Target, a histidine kinase from Methylobacteriaceae (possibly a single domain): MIILANRQVSPHMKQNDRAILQDRVRTLVLRYALEAALQRLARLSDATAEEELLRLEHSIVFAARRAGEIQGNVQLAALVAVEDAVEAIRTAFDTVHQRIEAVPAVSLASPTVLAA

Starting design, a 73-residue minibinder: SSEEKKNAVKMLIALMKLFFSLASEEEIVEVLKKNLVGGGFVSEEEFEEGAEEVKEEGESAYELVIKWAIENA

Here is the predicted structure of the unmutated complex.
């Protein structure tokens, strides 16, 4: 009868769930920091064509997946971790692309600024 | 400014180390240098100074990122 009192699920299960949650929150924070860093870099550089940001994203994701393949053949958790990171990185880049595209929204009929 | 670009390089290196603990720092720096310098985002000098500072600083990558994000968000 005492063994059926599951008021606290086994501590090791909660410990694992807590670690996963902490990792997801950490990834979210890192995603926002990445957005800020990329946005700052794009605004500081005259050569920040959208195409160059796409190339940067592709290179990072490719390198990450390659490293994950080498390690992930041993552990499924490594593959999941790489893909979670990739998702966060792609989301940060997408946000930055949207923000860059929104800058000209000051006026829809004002292309005169482009003469510079 | 060059200082701001250098600091952004430091942030990107630290972020990639935190996202991809499976990759070596050398691999991360190589990918970022190829794309940031080759893409015209920063000069080679700005990149190399940033990469060297990340290597020399005693702060963890996580602490550096959080500090920067608070100051620059």
């Amino acid at each position: 009868m005492i063994i059926l009192a599951n008021r606290q699920v086994s501590p090791h299960m909660k410990q694992n769930d807590r670690a996963i949650l902490q990792d997801r929150v950490r990834t979210l924070v890192l995603r926002y920091a990445l957005e800020a860093a990329l946005q700052r870099l794009a605004r500081l550089s005259d050569a920040t064509a959208e195409e160059e940001l796409l190339r940067l994203e592709h290179s990072i994701v490719f390198a990450a997946r390659r490293a994950g393949e080498i390690q992930g053949n041993v552990q499924l958790a490594a593959l999941v971790a790489v893909e979670d990171a990739v998702e966060a990185i792609r989301t940060a880049f997408d946000t930055v692309h949207q923000r860059i595209e929104a800058v000209p929204a000051v006026s829809l009929a004002s292309p005169t600024v482009l003469a510079a | 400014s060059s200082e701001e670009k250098k600091n952004a390089v430091k942030m990107l290196i630290a972020l990639m180390k935190l996202f991809f603990s499976l990759a070596s720092e050398e691999e991360i720096v190589e990918v970022l240098k190829k794309n940031l310098v080759g893409g015209g985002f920063v000069s080679e000098e700005e990149f190399e100074e940033g990469a060297e500072e990340v290597k020399e600083e005693g702060e963890s990558a996580y602490e550096l990122v959080i500090k920067w994000a608070i100051e620059n968000a």

The site is helical and largely nonpolar. Binder helix 1 lies along target L30, L34, A37 and L41, and the following loop reaches target A64, A85 and I89. Binder helix 2 meets target L56, S59 and I60, while helices 1 and 4 make polar contacts with target R40. All structures and binding outcomes here are computed, not measured. Each step mutates the best design so far, initially the starting design.

Step 1 is F41A/W68Y. Binder F41, in a loop, touches target L41, S45, E52 and L53; W68, in helix 4, covers target A36 and A37. The variant is predicted to bind far less strongly. No reliable complex emerges, possibly because both smaller side chains offer less nonpolar surface.

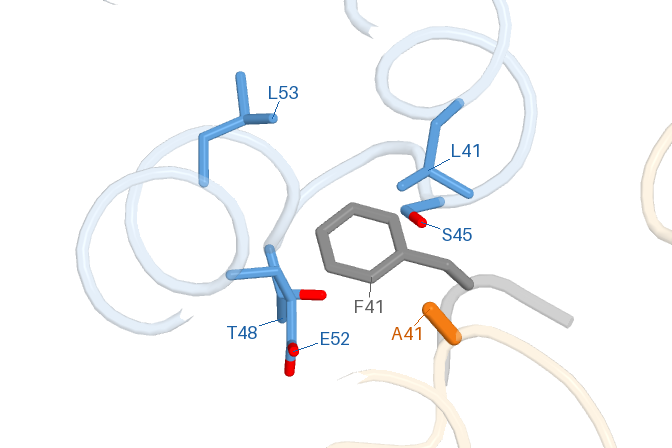
F41A near target L41, E52 and L53, with the old side chain gray, the new orange and target residues blue. Here and below, any dashes link polar atoms that lie close in one sampled model; the description keeps to bonds found in a majority of the models.

Step 2, A8S/F41Y, alters the same loop residue and helix 1's A8, which touches target L41. The modelled affinity falls sharply. The binder's placement is uncertain, but burying new hydroxyls beside a leucine may be costly.

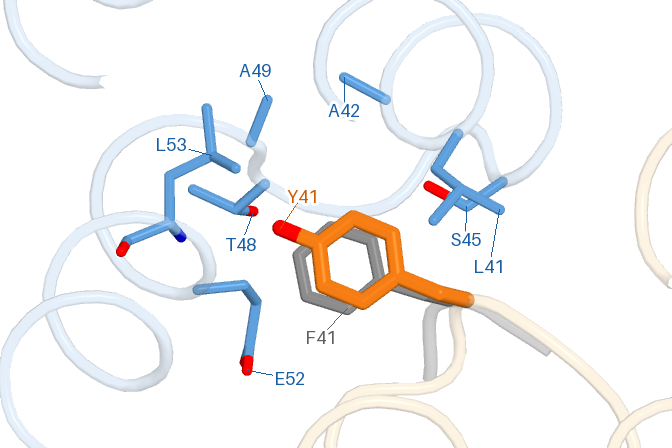
F41Y near target L41, S45 and E52.

Step 3 is L18V/L22N. L18, in helix 1, meets target L30, and loop residue L22 meets target Q71. The pair makes the binder less sticky in the prediction. V18 keeps its partner while N22 only grazes target Q71, suggesting thinner packing despite contacts gained elsewhere.

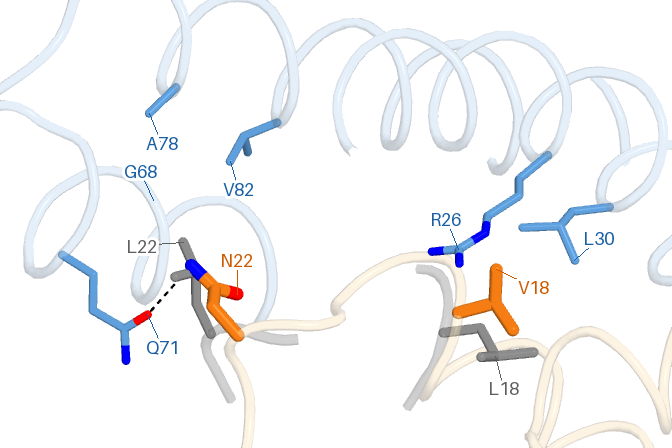
L18V/L22N near target L30, Q71 and A78.

Step 4 is V31H/A69L. V31, in helix 2, rests on target S59 and I60; A69, in helix 4, has no stable contact. The variant and the best design so far are predicted to bind about equally, and neither mutation is kept. H31 shifts to target A63 and L69 reaches target Y32 and A33, gains perhaps offset as binder M16 and F19 leave target L34.

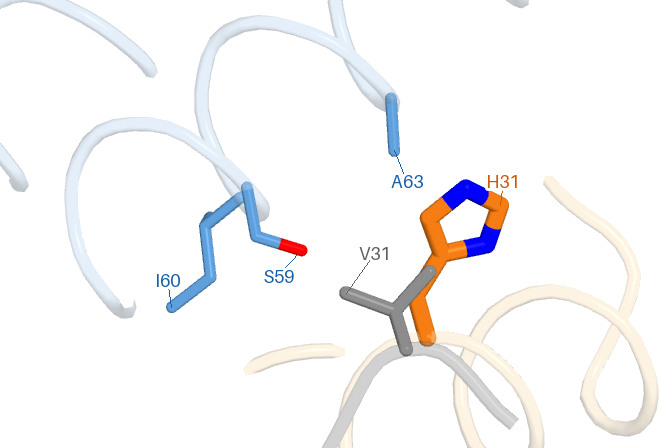
V31H near target S59, I60 and A63.

Step 5, F19R/A69G, changes that alanine along with helix 1's F19, nestled among target L30, L34, A85, A88 and I89. The pair strongly disfavors predicted binding. No dependable arrangement is found; arginine would bring charge into a hydrophobic pocket, and glycine may loosen helix 4.

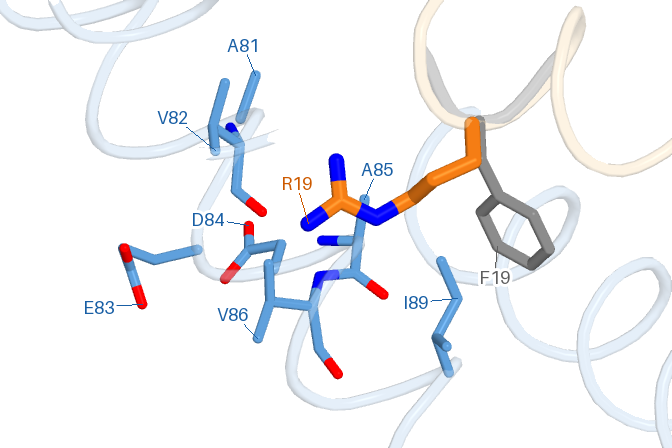
F19R laid onto the earlier design's pose, near target A85, V86 and I89.

Step 6 is M16L/V31I. M16, in helix 1, spans target L34, I60 and I89, and binder V31 also touches target I60. The binder is expected to become less potent at binding. L16 retains only target I60 and I31 only target S59, suggesting that shape matters even among hydrophobic residues.

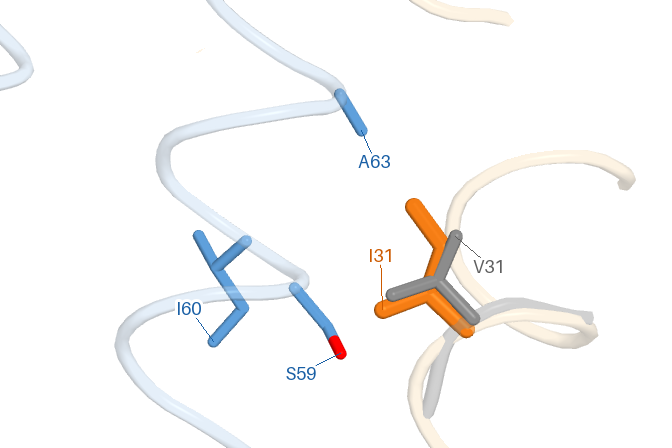
V31I near target S59, I60 and A63.

Step 7 is L15I/G39E. L15, in helix 1, contacts target L30, A33 and L34; G39, in helix 2, skims target E52. The variant is predicted to bind less strongly. E39 forms a salt bridge with target R55, but I15 loses target L30. The new charge pair may not repay the lost packing or glycine's backbone freedom.

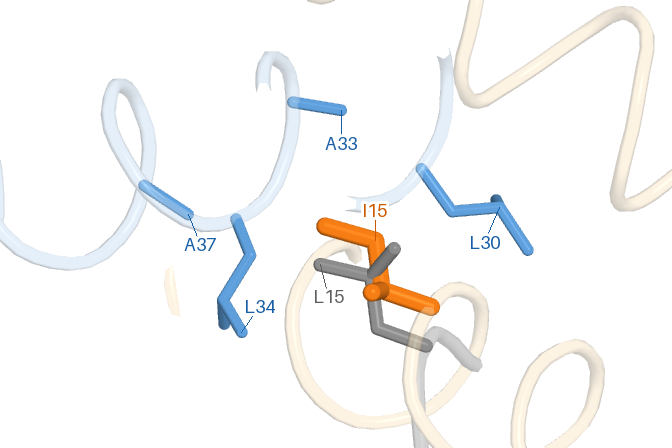
L15I near target L30, A33 and L34.

Step 8 is K5W/F41L. K5, in helix 1, lies against target L44, next to the patch under binder F41. The change greatly reduces computed affinity. Without a trustworthy complex, contacts cannot show which mutation is responsible.

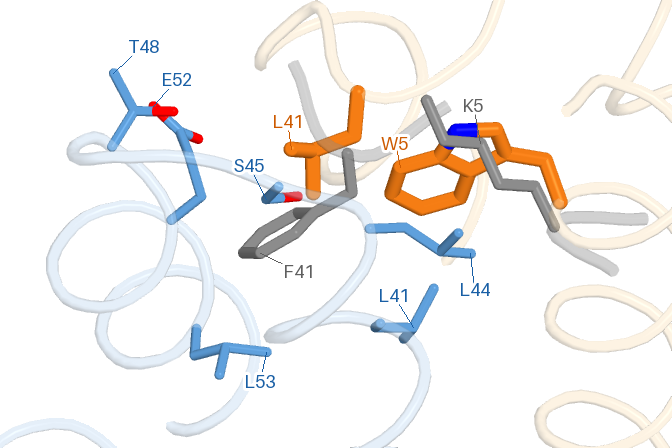
K5W/F41L near target L41, L44 and E52.

Step 9, F19V/L32P, replaces the pocket phenylalanine and helix 2's L32, which brushes target L56 and I60. The modelled binder is much less sticky. Its position is unresolved; valine may underfill the pocket, and proline may break the helix.

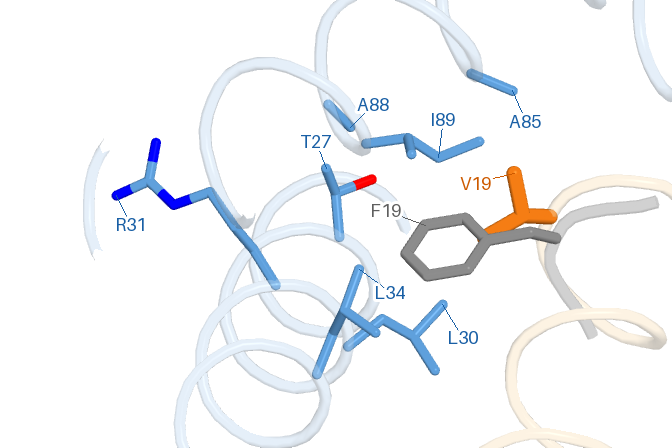
F19V near target L30, L34 and I89.

Step 10 is L12M/N35M. L12, in helix 1, sits on target A37 and L38; N35, in helix 2, touches target L56 and hydrogen-bonds to target S59. Predicted binding is far weaker. No clear binding mode remains. Methionine cannot reproduce the amide's hydrogen bonding and may fit position 12 less snugly.

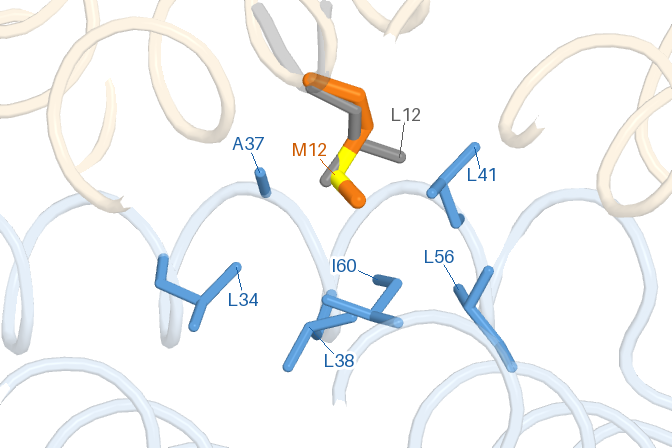
L12M near target A37, L38 and L41.

Step 11 is A23M/F41L. Loop residue A23 has no lasting contact, while F41 covers target L41, S45, E52 and L53. The pair favors predicted binding and gives the new best design so far. M23 reaches target A63 and A64, and binder L41 sits against target L41, A49 and E52. Since F41L also appears in step 8, the difference lies with its partner: M23 may add useful packing, W5 may interfere, or both.

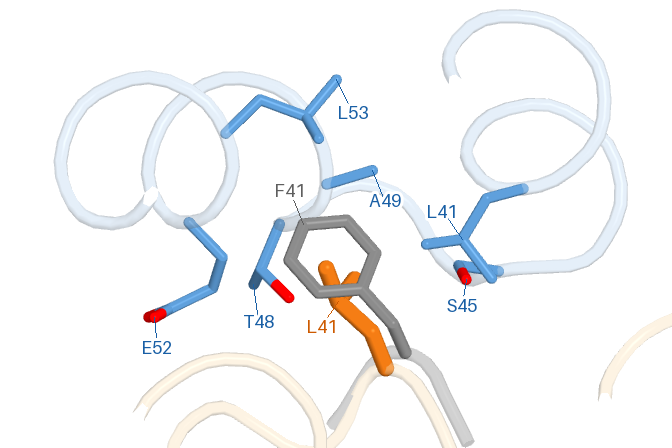
F41L near target L41, A49 and E52.

Step 12 is A69L/N72Q, both in helix 4. A69 lacks a steady partner, and N72 touches and hydrogen-bonds to target R40. The binder is expected to bind more potently, and both mutations are carried forward. L69 covers target A33, while Q72 preserves the hydrogen bond. Added nonpolar contact plausibly helps, although A69L brings no net gain alongside V31H in step 4.

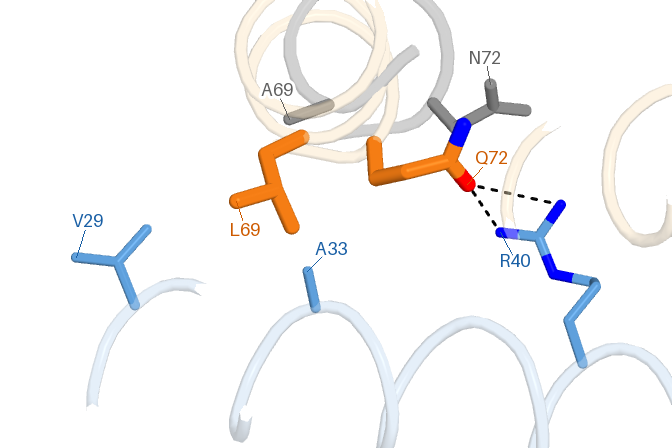
A69L/N72Q near target V29, A33 and R40.

Step 13 is M11A/E49K. M11, in helix 1, grazes target A37; E49, in helix 3, makes no persistent contact. The variant is predicted to bind about as strongly as the best design so far and is not retained. Neither new residue engages the target, consistent with peripheral roles.

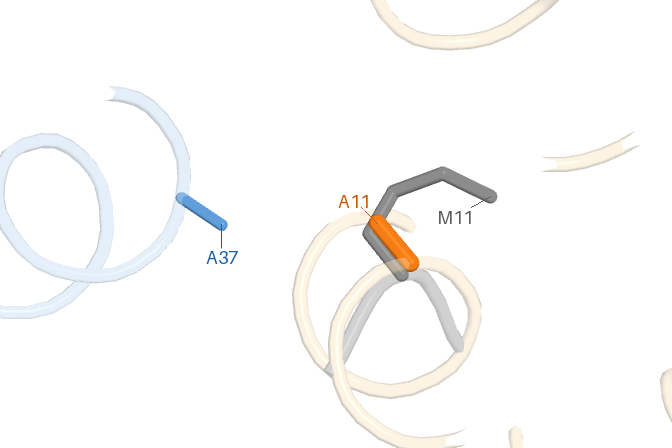
M11A near target A37.

Step 14 is F19L/L22W. F19 fills its hydrophobic pocket, and L22 now touches target Q71 and A78. Computed affinity drops steeply. W22 hydrogen-bonds to the backbone of target A64 and lies across target A67, G68, A81, V82 and A85, but L19 retains only target L30. The new surface apparently cannot make up for a poorly filled pocket.

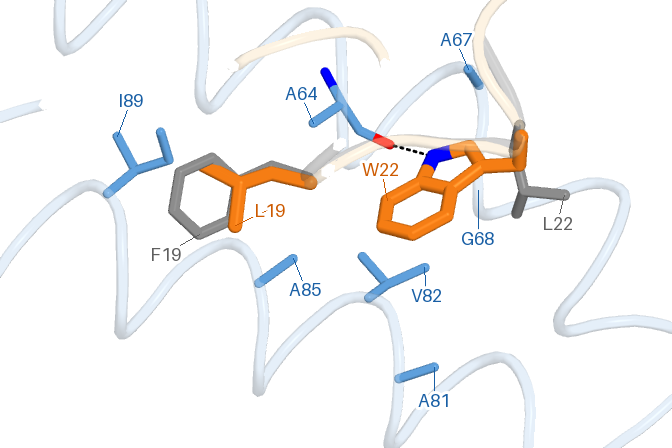
F19L/L22W near target A64, V82, A85 and I89.

Step 15 is A8I/Q72N. A8 now just brushes target A37, and Q72 hydrogen-bonds to target R40. The modelled binder is about as sticky as before, so the pair is set aside. I8 meets target R40 and L41, and N72 has a backbone hydrogen bond with target R40. Binder L12, however, leaves target A37 and L38, perhaps cancelling any gain.

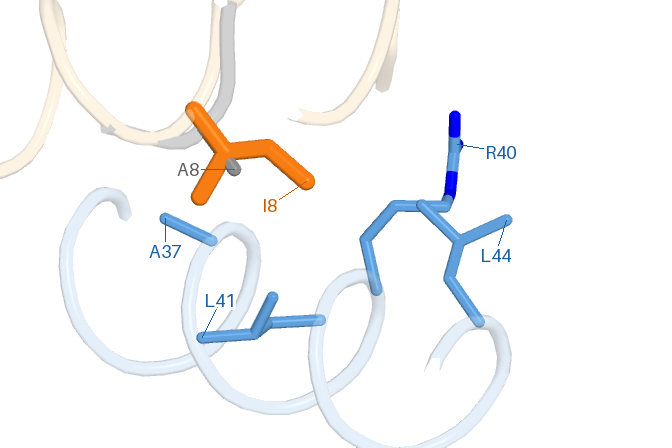
A8I near target A37, R40 and L41.

Step 16, L22G/N35F, replaces the leucine beside target Q71 and A78 and the asparagine bonded to target S59. Predicted binding is much weaker. G22 scarcely reaches the target, and F35 contacts target R55, L56 and S59 without the hydrogen bond. Either loss could contribute.

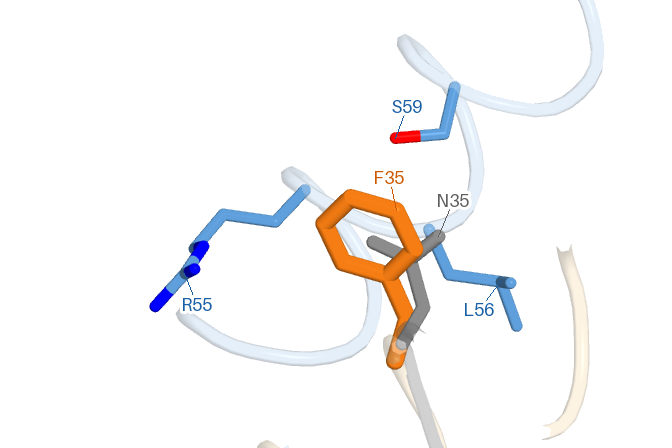
N35F near target R55, L56 and S59.

Step 17 is V42W/Y62E. Loop residue V42 lightly touches target L41; Y62, in helix 4, rests on target R26 and L30. The pair heavily disfavors modelled binding. W42 gains target L41 and L44, but E62 disengages, binder L12 loses its packing, and binder E4 loses its salt bridge to target R40. Removing the tyrosine ring may cost contact, while tryptophan may displace helix 1.

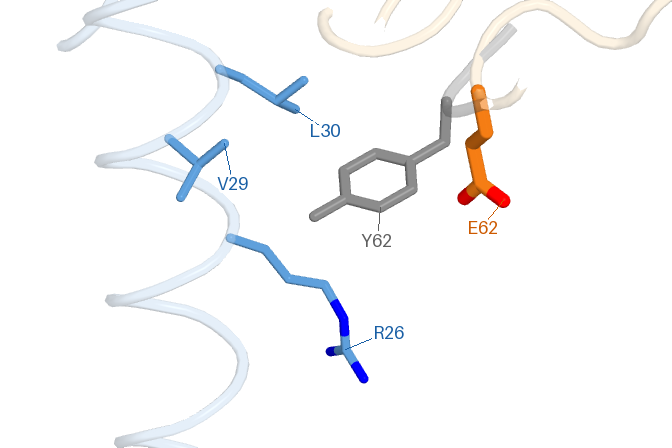
Y62E near target R26, V29 and L30.

Step 18, L12E/W68Y, changes two binder residues that both touch target A37. The binder is expected to be far less potent at binding. No credible complex forms, plausibly because glutamate puts a charge against nonpolar target A37 and L38; the smaller ring at 68 may also contribute.

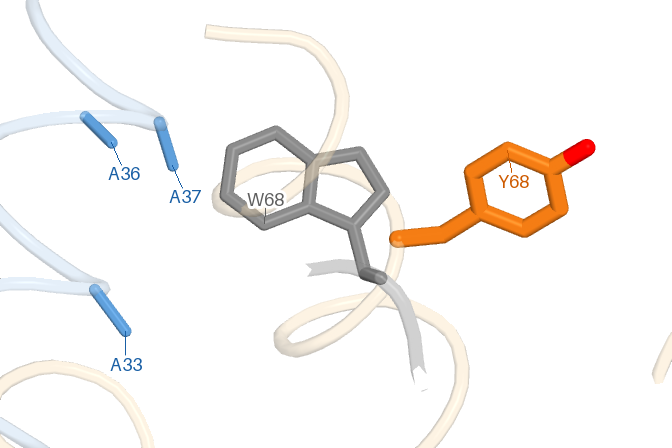
W68Y laid onto the earlier design's pose, near target A33, A36 and A37.

Step 19 is E4F/L22M. E4, in helix 1, pairs with target R40 and touches target L44; L22 meets target Q71 and A78. The variant is predicted to bind about as strongly and is not kept. F4 retains target L44 without the salt bridge, and M22 moves to target A67 and V82. The bridge may be dispensable, or the new packing may compensate.

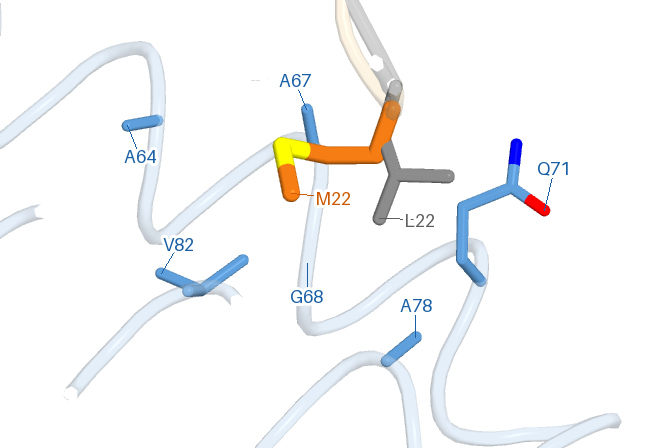
L22M near target A67, Q71 and V82.

The best design overall carries A23M/F41L/A69L/N72Q, from steps 11 and 12. It has a confidently modelled interface and is predicted to bind far better than the starting design.

Final sequence: SSEEKKNAVKMLIALMKLFFSLMSEEEIVEVLKKNLVGGGLVSEEEFEEGAEEVKEEGESAYELVIKWLIEQA

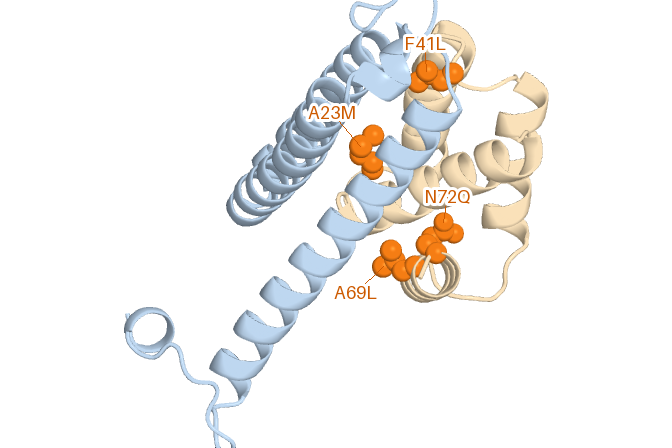
The final complex, with the target pale blue, the binder pale orange and the mutated side chains as orange spheres.

The predictions favor a closely fitted hydrophobic face. Binder L12, L15, M16, F19 and F20 form its center against target L30, L34, L38, I60 and I89, with phenylalanine the best-supported choice at 19. Around them, the favored design places methionine at 23 over target A63 and A64, leucines at 41 and 69, a sizeable nonpolar residue at 22, and aromatic rings at 62 and 68. Amides at binder 35 and 72 supply hydrogen bonds to target S59 and R40. Because mutations come in pairs, these individual preferences remain inferences. The predictions argue against charge at 12 or 19, smaller residues at 19, proline in helix 2, and new peripheral contacts gained at the expense of central packing.